The surface this nanobody covered in the models had three parts: a greasy stretch of helix, a pair of arginines beside it, and a run of loops that included the start of the chain. It belongs to a STAS/SEC14 domain-containing protein from Erythrobacter. All structures and binding effects described here were inferred by computation, not observed.

The target: MNSLTTRHKVSRNVETGEVYFAISGFWKLEEMQAFLRELNEAAAPIVAQRTPIRVSGEMEGFVPQDRQTGEVIRDHLMMSRKYGLQRVAIVTAPVLVKLQYRRLSQGIEVEFFDSRNEAIAWLRRP

The starting nanobody: QVQLVESGGGLVQPGRSLRLSCAASGYISGDFWVAWYRQAPGKQRELVASIDDGDDTYYADSVKGRFTISRDNGKNTVYLQMNSLKPEDTAVYYCNVPGLDYWGQGTQVTVSS

Predicted complex (target, then binder):
């Protein structure tokens, strides 16, 4: 009846340099910060290898976040670029989420997909 | 908690204008996105326009150039100015804050000769 429920998952494949996440809902600032720390932890072995980081995110059920949360996401993306973030594939994002994410991710190679398989194939391009 | 009430709909002739209002009963800061959707009989609800936390706007191709979304944070209200109305704009119009799980009754807009 109030804010949409948050859900998230994080995993990674160190051998391919890939980090995967799924998120939904409307997030409080502290929740987003905790999730972004989980992403950092998942990426740490890849950062230690000094190899490119490729990210796939599923955003079905995600919605535009408020200004403060959006700024934290943008800052995290910019910082991640310094640590080797190469490209991001976003799967099943609603239209308004695409609009917000494109604004937050300027300067980073980001593409949107309707299926996970297409996203993963794109991430693995040379 | 926060409730959204749409108003301003009506029956108008093609080419005329209407201004819809989206009034919130609780506080909505300018840090939130607000969007207008519409649903015609037998069709799915579709996004019409949005205004983001930086007051940047988005419009569906079908209404771009004719509709204008704006907000007055002092009145806790978002508006949809609809100019040059066409029969295909006939629908129930809803406003929504994407992070809130709430949809009002909407306001009917009918464009007919």
């Amino acid at each position: 009846m109030n804010s949409l429920t948050t859900r998230h998952k994080v995993s990674r494949n160190v051998e391919t340099g890939e980090v995967y996440f799924a998120i939904s809902g409307f997030w409080k600032l502290e929740e987003m910060q905790a999730f972004l720390r989980e992403l950092n932890e998942a990426a740490a072995p890849i950062v230690a290898q000094r190899t490119p980081i490729r990210v796939s995110g599923e955003m079905e059920g995600f919605v535009p976040q408020d200004r403060q949360t959006g700024e934290v996401i943008r800052d995290h993306l910019m910082m991640s670029r310094k640590y080797g973030l190469q490209r991001v594939a976003i799967v099943t994002a609603p239209v308004l989420v695409k609009l917000q994410y494109r604004r937050l991710s300027q300067g980073i190679e980001v593409e949107f997909f309707d299926s996970r398989n297409e996203a993963i194939a794109w991430l693995r391009r040379p | 908690q926060v409730q959204l009430v749409e108003s301003g709909g009506g029956l108008v002739q093609p080419g005329r204008s209407l201004r819809l209002s989206c009034a919130a009963s609780g506080y909505i800061s300018g840090d939130f996105w607000v969007a207008w959707y519409r649903q015609a009989p037998g069709k799915q609800r579709e996004l019409v326009a949005s205004i983001d936390d930086g007051d940047d706007t988005y419009y569906a191709d079908s209404v771009k150039g004719r509709f204008t979304i704006s907000r007055d944070n002092g009145k806790n209200t978002v508006y949809l100015q609809m100019n040059s109305l066409k029969p295909e704009d006939t629908a129930v119009y809803y406003c929504n804050v994407p992070g809130l799980d709430y949809w009002g009754q909407g306001t009917q807009v009918t464009v007919s000769s």

Residues are numbered sequentially along each chain, without an antibody numbering scheme. Every swap was made in the binder, and each variant was compared with the baseline, the best design up to that point.

The first variant, A35Y in CDR1, lowered predicted affinity sharply. The binder's Ala35 had only grazed the target's Leu96, and with tyrosine there, no reliable complex emerged. A large ring probably needed more room than the site offered.

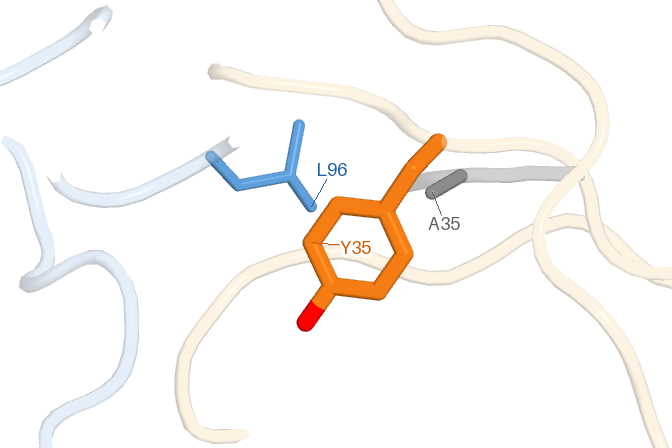
A35Y near the target's Leu96, with the old side chain in gray, the new one in orange and target residues in blue. Here and below, any dashes link polar atoms that lie close in one sampled model; the description keeps to bonds found in a majority of the models.

A35L and G54V, applied together, yielded a much looser binder in the prediction. The binder's Ala35 had brushed the target's Leu96, while Gly54 in CDR2 had just reached the target's Arg103. The complex could no longer be placed with confidence. Both swaps added greasy bulk, and either could have been responsible.

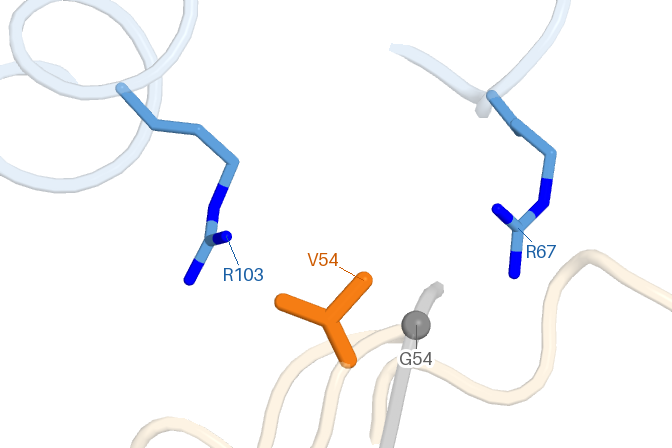
G54V beside the target's Arg67 and Arg103.

Modelled with the target, the D53Q variant seemed a far weaker binder. Asp53 in CDR2 had rested against the target's Arg67, hydrogen-bonded to it through its own backbone, and formed a salt bridge with Arg103. Glutamine left no dependable binding arrangement, plausibly because a neutral amide cannot supply that charge pairing.

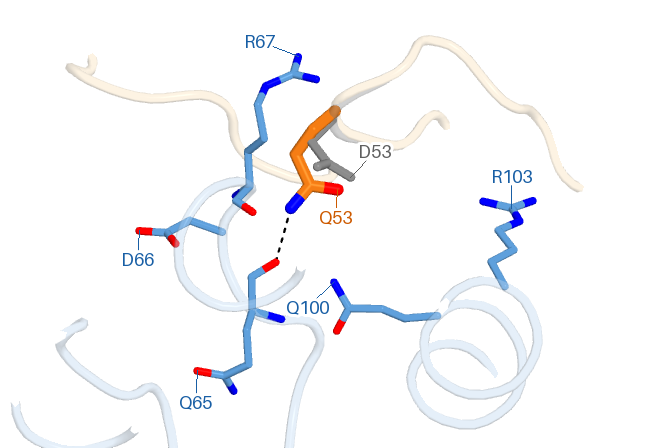
D53Q among the target's Gln65, Asp66, Arg67, Gln100 and Arg103.

S50L, also in CDR2, came out as a large loss in computed affinity. The binder's Ser50 had lightly touched the target's Leu96 and Leu99. Leucine would seem a natural partner for them, yet the model found no convincing fit, which suggested a cramped space.

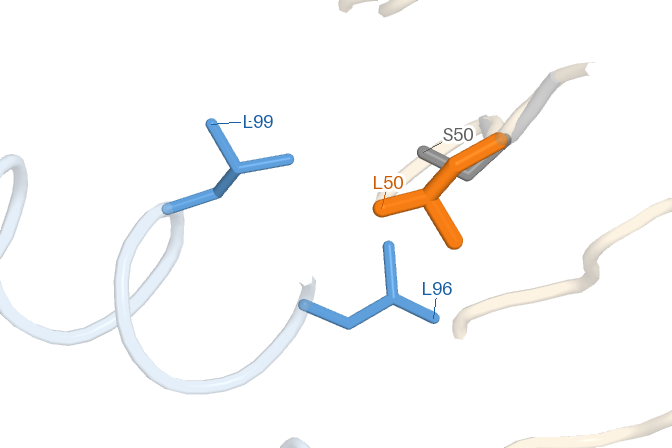
S50L laid onto the earlier design's pose, next to the target's Leu96 and Leu99.

After D31L and D53E, predicted affinity stood far below the baseline's. Asp31 in CDR1 had held the target's Arg67 through packing, a salt bridge and a backbone-to-backbone hydrogen bond, while the binder's Asp53 had bridged to Arg103. The variant's position on the target became uncertain. Leucine removed a charge and glutamate moved one outward, but their effects could not be separated.

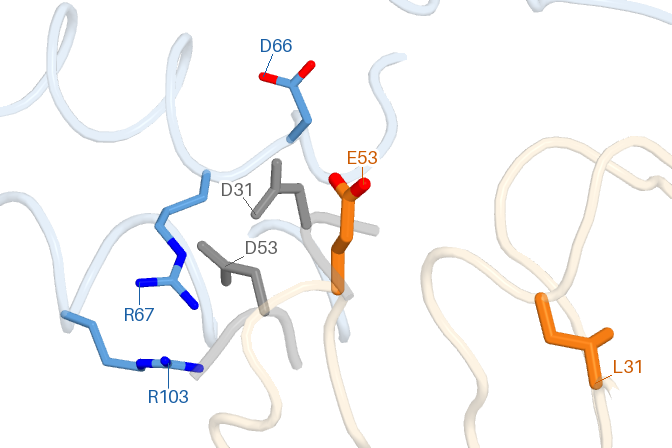
D31L and D53E around the target's Asp66, Arg67 and Arg103.

S50T lowered predicted affinity. Where serine had made only glancing contact, threonine packed against the target's Leu96, and the binder's Asp53 gained a hydrogen bond to the backbone of the target's Arg67. However, Asp101 in CDR3 lost its backbone hydrogen bond with the target's Asn2. Even an extra methyl group may have nudged the binder enough to disturb a distant contact.

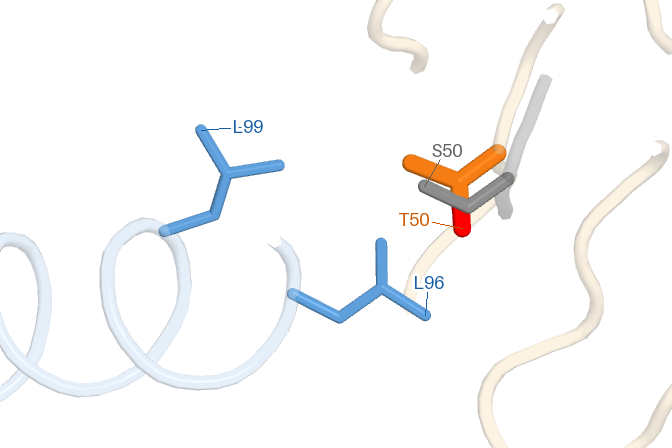
S50T facing the target's Leu96 and Leu99.

F32I in CDR1 yielded what was expected to be a looser binder. Phe32 had lain against the target's Phe26, whereas isoleucine found no steady partner. Backbone hydrogen bonds also vanished, from the binder's Asp31 to the target's Arg67 and from the binder's Gly99 to the target's Leu4. The aromatic pairing apparently helped hold the neighbouring loops in register.

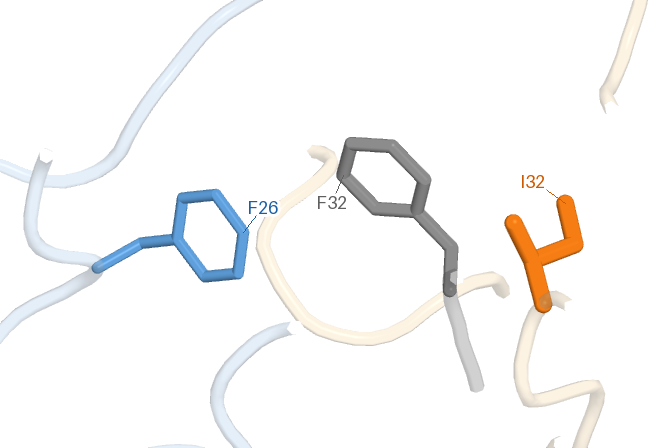
F32I near the target's Phe26.

The G54D variant appeared in the model to be a stronger binder. Glycine had hardly reached the target's Arg103, but aspartate formed salt bridges with both Arg67 and Arg103. The binder's Ser50 also settled against the target's Leu96. The arginines evidently had room for another negative partner, and this variant became the baseline.

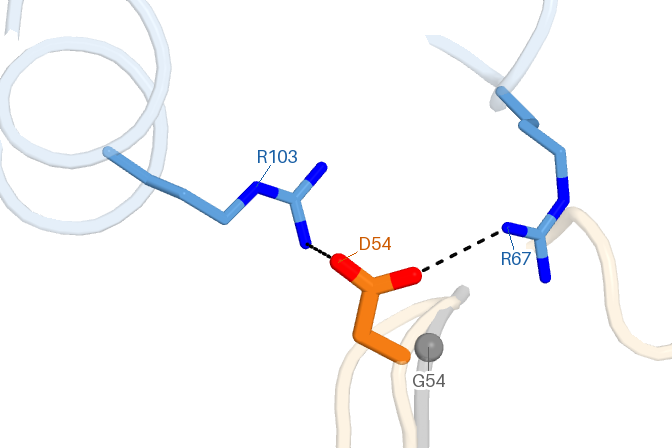
G54D with the target's Arg67 and Arg103.

D31S with D52V brought a large loss in predicted affinity. The binder's Asp31 had been paired with the target's Arg67, and its Asp52 with Arg103. Neither replacement could form a salt bridge, and no trustworthy complex was found. Removing acids from both arginines at once was the likely cause, though each swap's share was unknown.

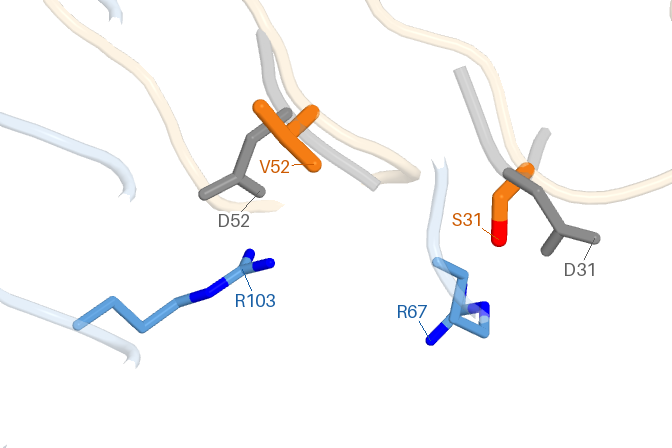
D31S and D52V laid onto the earlier design's pose, by the target's Arg67 and Arg103.

With W33L and D53E, computed affinity fell below the baseline's. Trp33 in CDR1 had spanned the target's Pro64, Leu96, Leu99 and Gln100, and leucine kept only Pro64. The binder's Glu53 preserved the aspartate's contacts and added a hydrogen bond to the target's Gln100. That pointed toward lost tryptophan packing as the cost, although neither swap was tested alone.

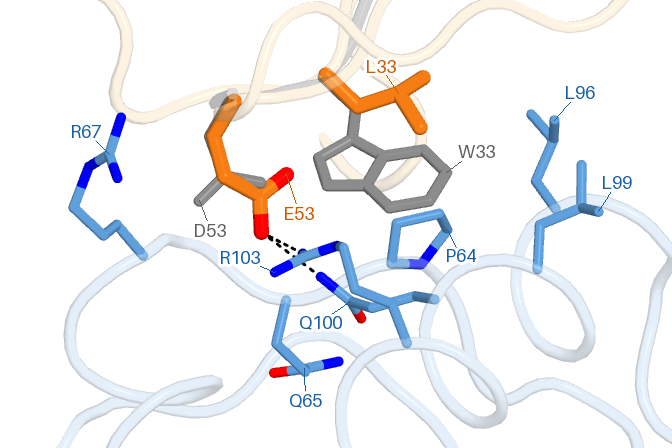
W33L and D53E amid the target's Pro64, Gln65, Arg67, Leu96, Leu99, Gln100 and Arg103.

W33Y cut predicted affinity steeply. Tyrosine replaced the broad double ring that had reached from the target's Pro64 to its helix, and the binder no longer docked convincingly. Being aromatic was apparently not enough. The contacts did not explain why this fared worse than the leucine-containing variant.

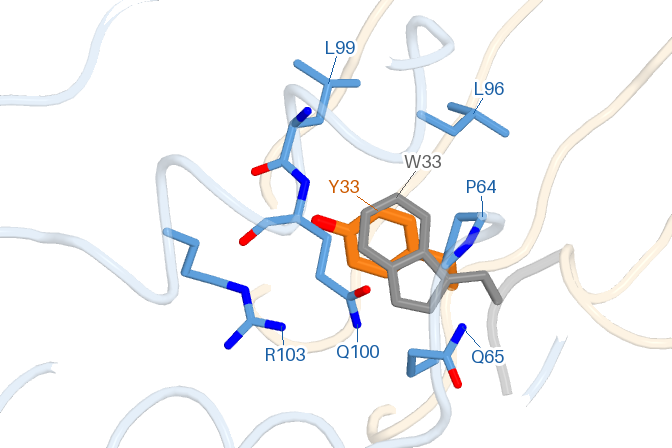
W33Y with the target's Pro64, Gln65, Leu96, Leu99, Gln100 and Arg103.

Y27W and S50Q together gave a much looser modelled binder. Tyr27 in CDR1 had made no lasting target contact, while the binder's Ser50 had rested on the target's Leu96. The complex was left unresolved. Crowding by glutamine would fit the earlier results at position 50, but the tryptophan could also have contributed.

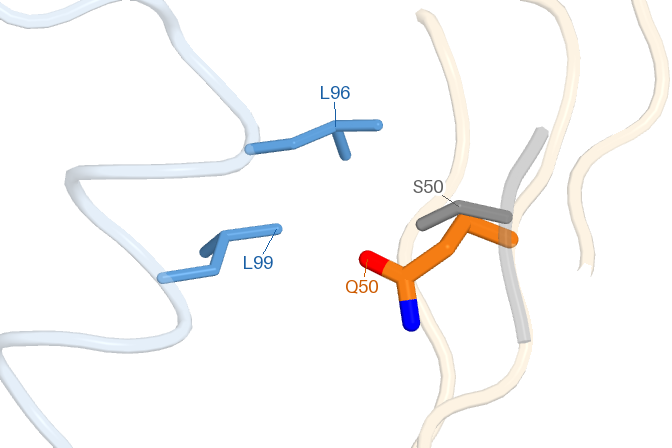
S50Q alongside the target's Leu96 and Leu99.

The variant carrying S50L and Y58W looked far weaker in the prediction. The binder's Ser50 had met the target's Leu96, and Tyr58 in CDR2 had covered the target's Val95 and Leu99. With both enlarged, no credible fit remained. S50L had already done that alone on the starting design, so little could be learned about Y58W.

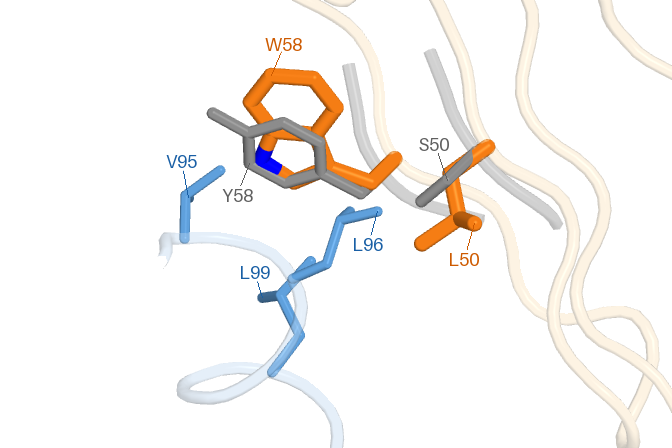
S50L and Y58W by the target's Val95, Leu96 and Leu99.

S29L with D101E registered a gain in computed affinity. Position 29 in CDR1 had no steady target contact before or after. At position 101, glutamate kept the backbone hydrogen bond with the target's Asn2 and extended the packing from Leu4 alone to Asn2, Ser3 and Leu4. The binder's Leu100 also reached the target's Phe26, while its Asp31 and Pro98 stopped packing on the target's Arg67 and Pro64, respectively. Glutamate's extra reach was a plausible explanation, though not an isolated one. Both swaps entered the baseline.

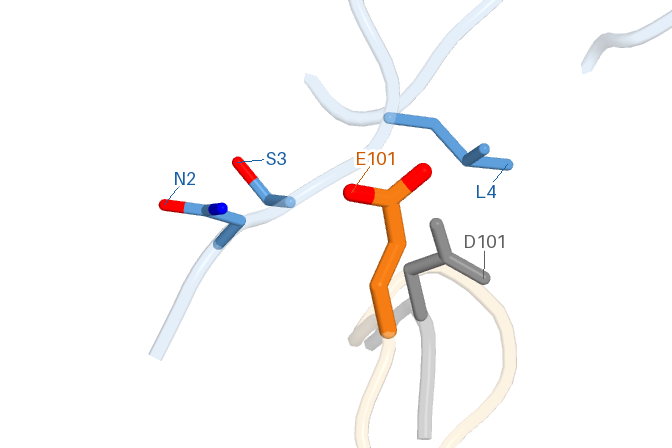
D101E along the target's Asn2, Ser3 and Leu4.

After D54G and E101D, which undid two earlier swaps, expected affinity sat below the baseline's. The binder's position 54 lost its salt bridges to the target's Arg67 and Arg103. Its position 101 kept the backbone bond to the target's Asn2 but lost its packing along that segment. The binder's Pro98 regained the target's Pro64, which apparently did not compensate.

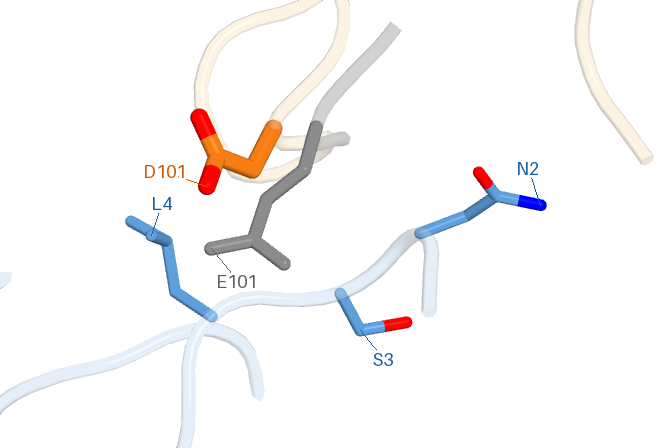
E101D along the target's Asn2, Ser3 and Leu4.

D52W and G99R lowered predicted affinity greatly. The binder's Trp52 traded a salt bridge with the target's Arg103 for packing on Leu99 and Arg103. Arg99 in CDR3 leaned on the target's Phe26 but lost glycine's backbone bond to Leu4. Some contacts appeared elsewhere, yet the binder's Gly30 and Asp31 lost their hydrogen bonds to the target's Arg67, and Asp31 its salt bridge too. The added packing seemed a poor exchange for those polar links.

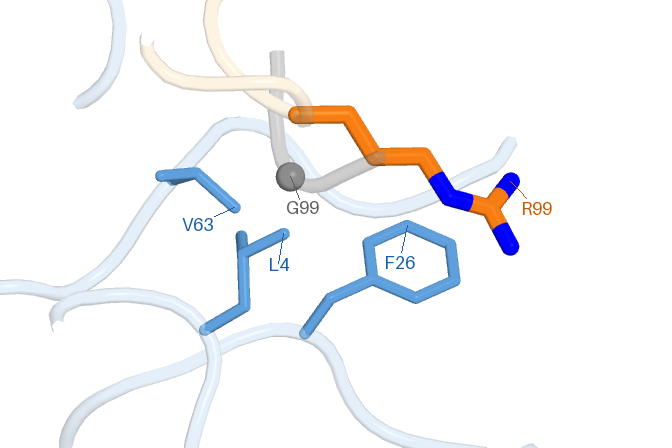
G99R near the target's Leu4, Phe26 and Val63.

I28S in CDR1 and D55G in CDR2 yielded a binder predicted to be tighter. Neither position touched the target steadily, before or after, though the binder's Asp31 resumed packing against the target's Arg67. The contacts offered little explanation, and a change in loop shape or flexibility was only a guess. Both swaps were kept.

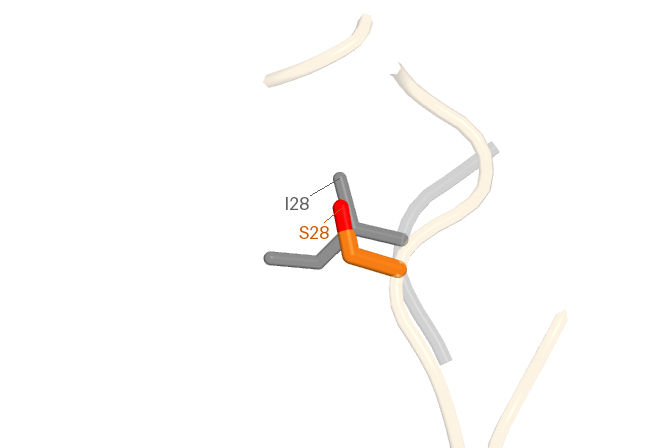
I28S, with no target residue close enough to be drawn.

That variant was the best overall. It carried I28S, S29L, G54D, D55G and D101E, had a confidently modelled interface, and was predicted to bind far better than the starting design.

The final nanobody: QVQLVESGGGLVQPGRSLRLSCAASGYSLGDFWVAWYRQAPGKQRELVASIDDDGDTYYADSVKGRFTISRDNGKNTVYLQMNSLKPEDTAVYYCNVPGLEYWGQGTQVTVSS

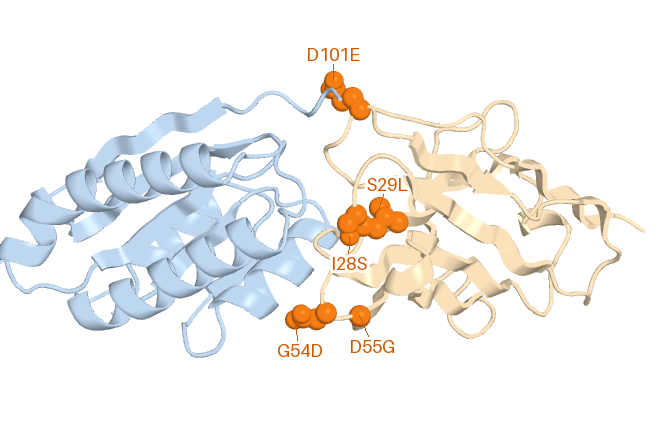
The whole final complex, with the target in pale blue, the binder in pale orange and the side chains that differ from the start as orange spheres.

For this target, the predictions favored a cluster of acids facing its Arg67 and Arg103, supplied by aspartates at binder positions 31, 52, 53 and 54. The one at 54 was the only gain traced to a single swap. Every variant that removed one of these charges fared worse, though most also carried a second change.

Against the target's greasy helix, the models preferred tryptophan at binder position 33, with Tyr58 and the framework's Leu47 completing the cover and the small Ala35 and Ser50 left as they were. Along the target's loops, they favored the binder's Phe32 against the target's Phe26, and a CDR3 in which Gly99 and Glu101 made backbone hydrogen bonds to the start of the target chain, with Leu100 packing alongside. What they argued against was neutralizing the acids, shrinking the aromatic side chains at 32 and 33, and adding bulk at 35 or 50, however inviting the nearby leucines looked.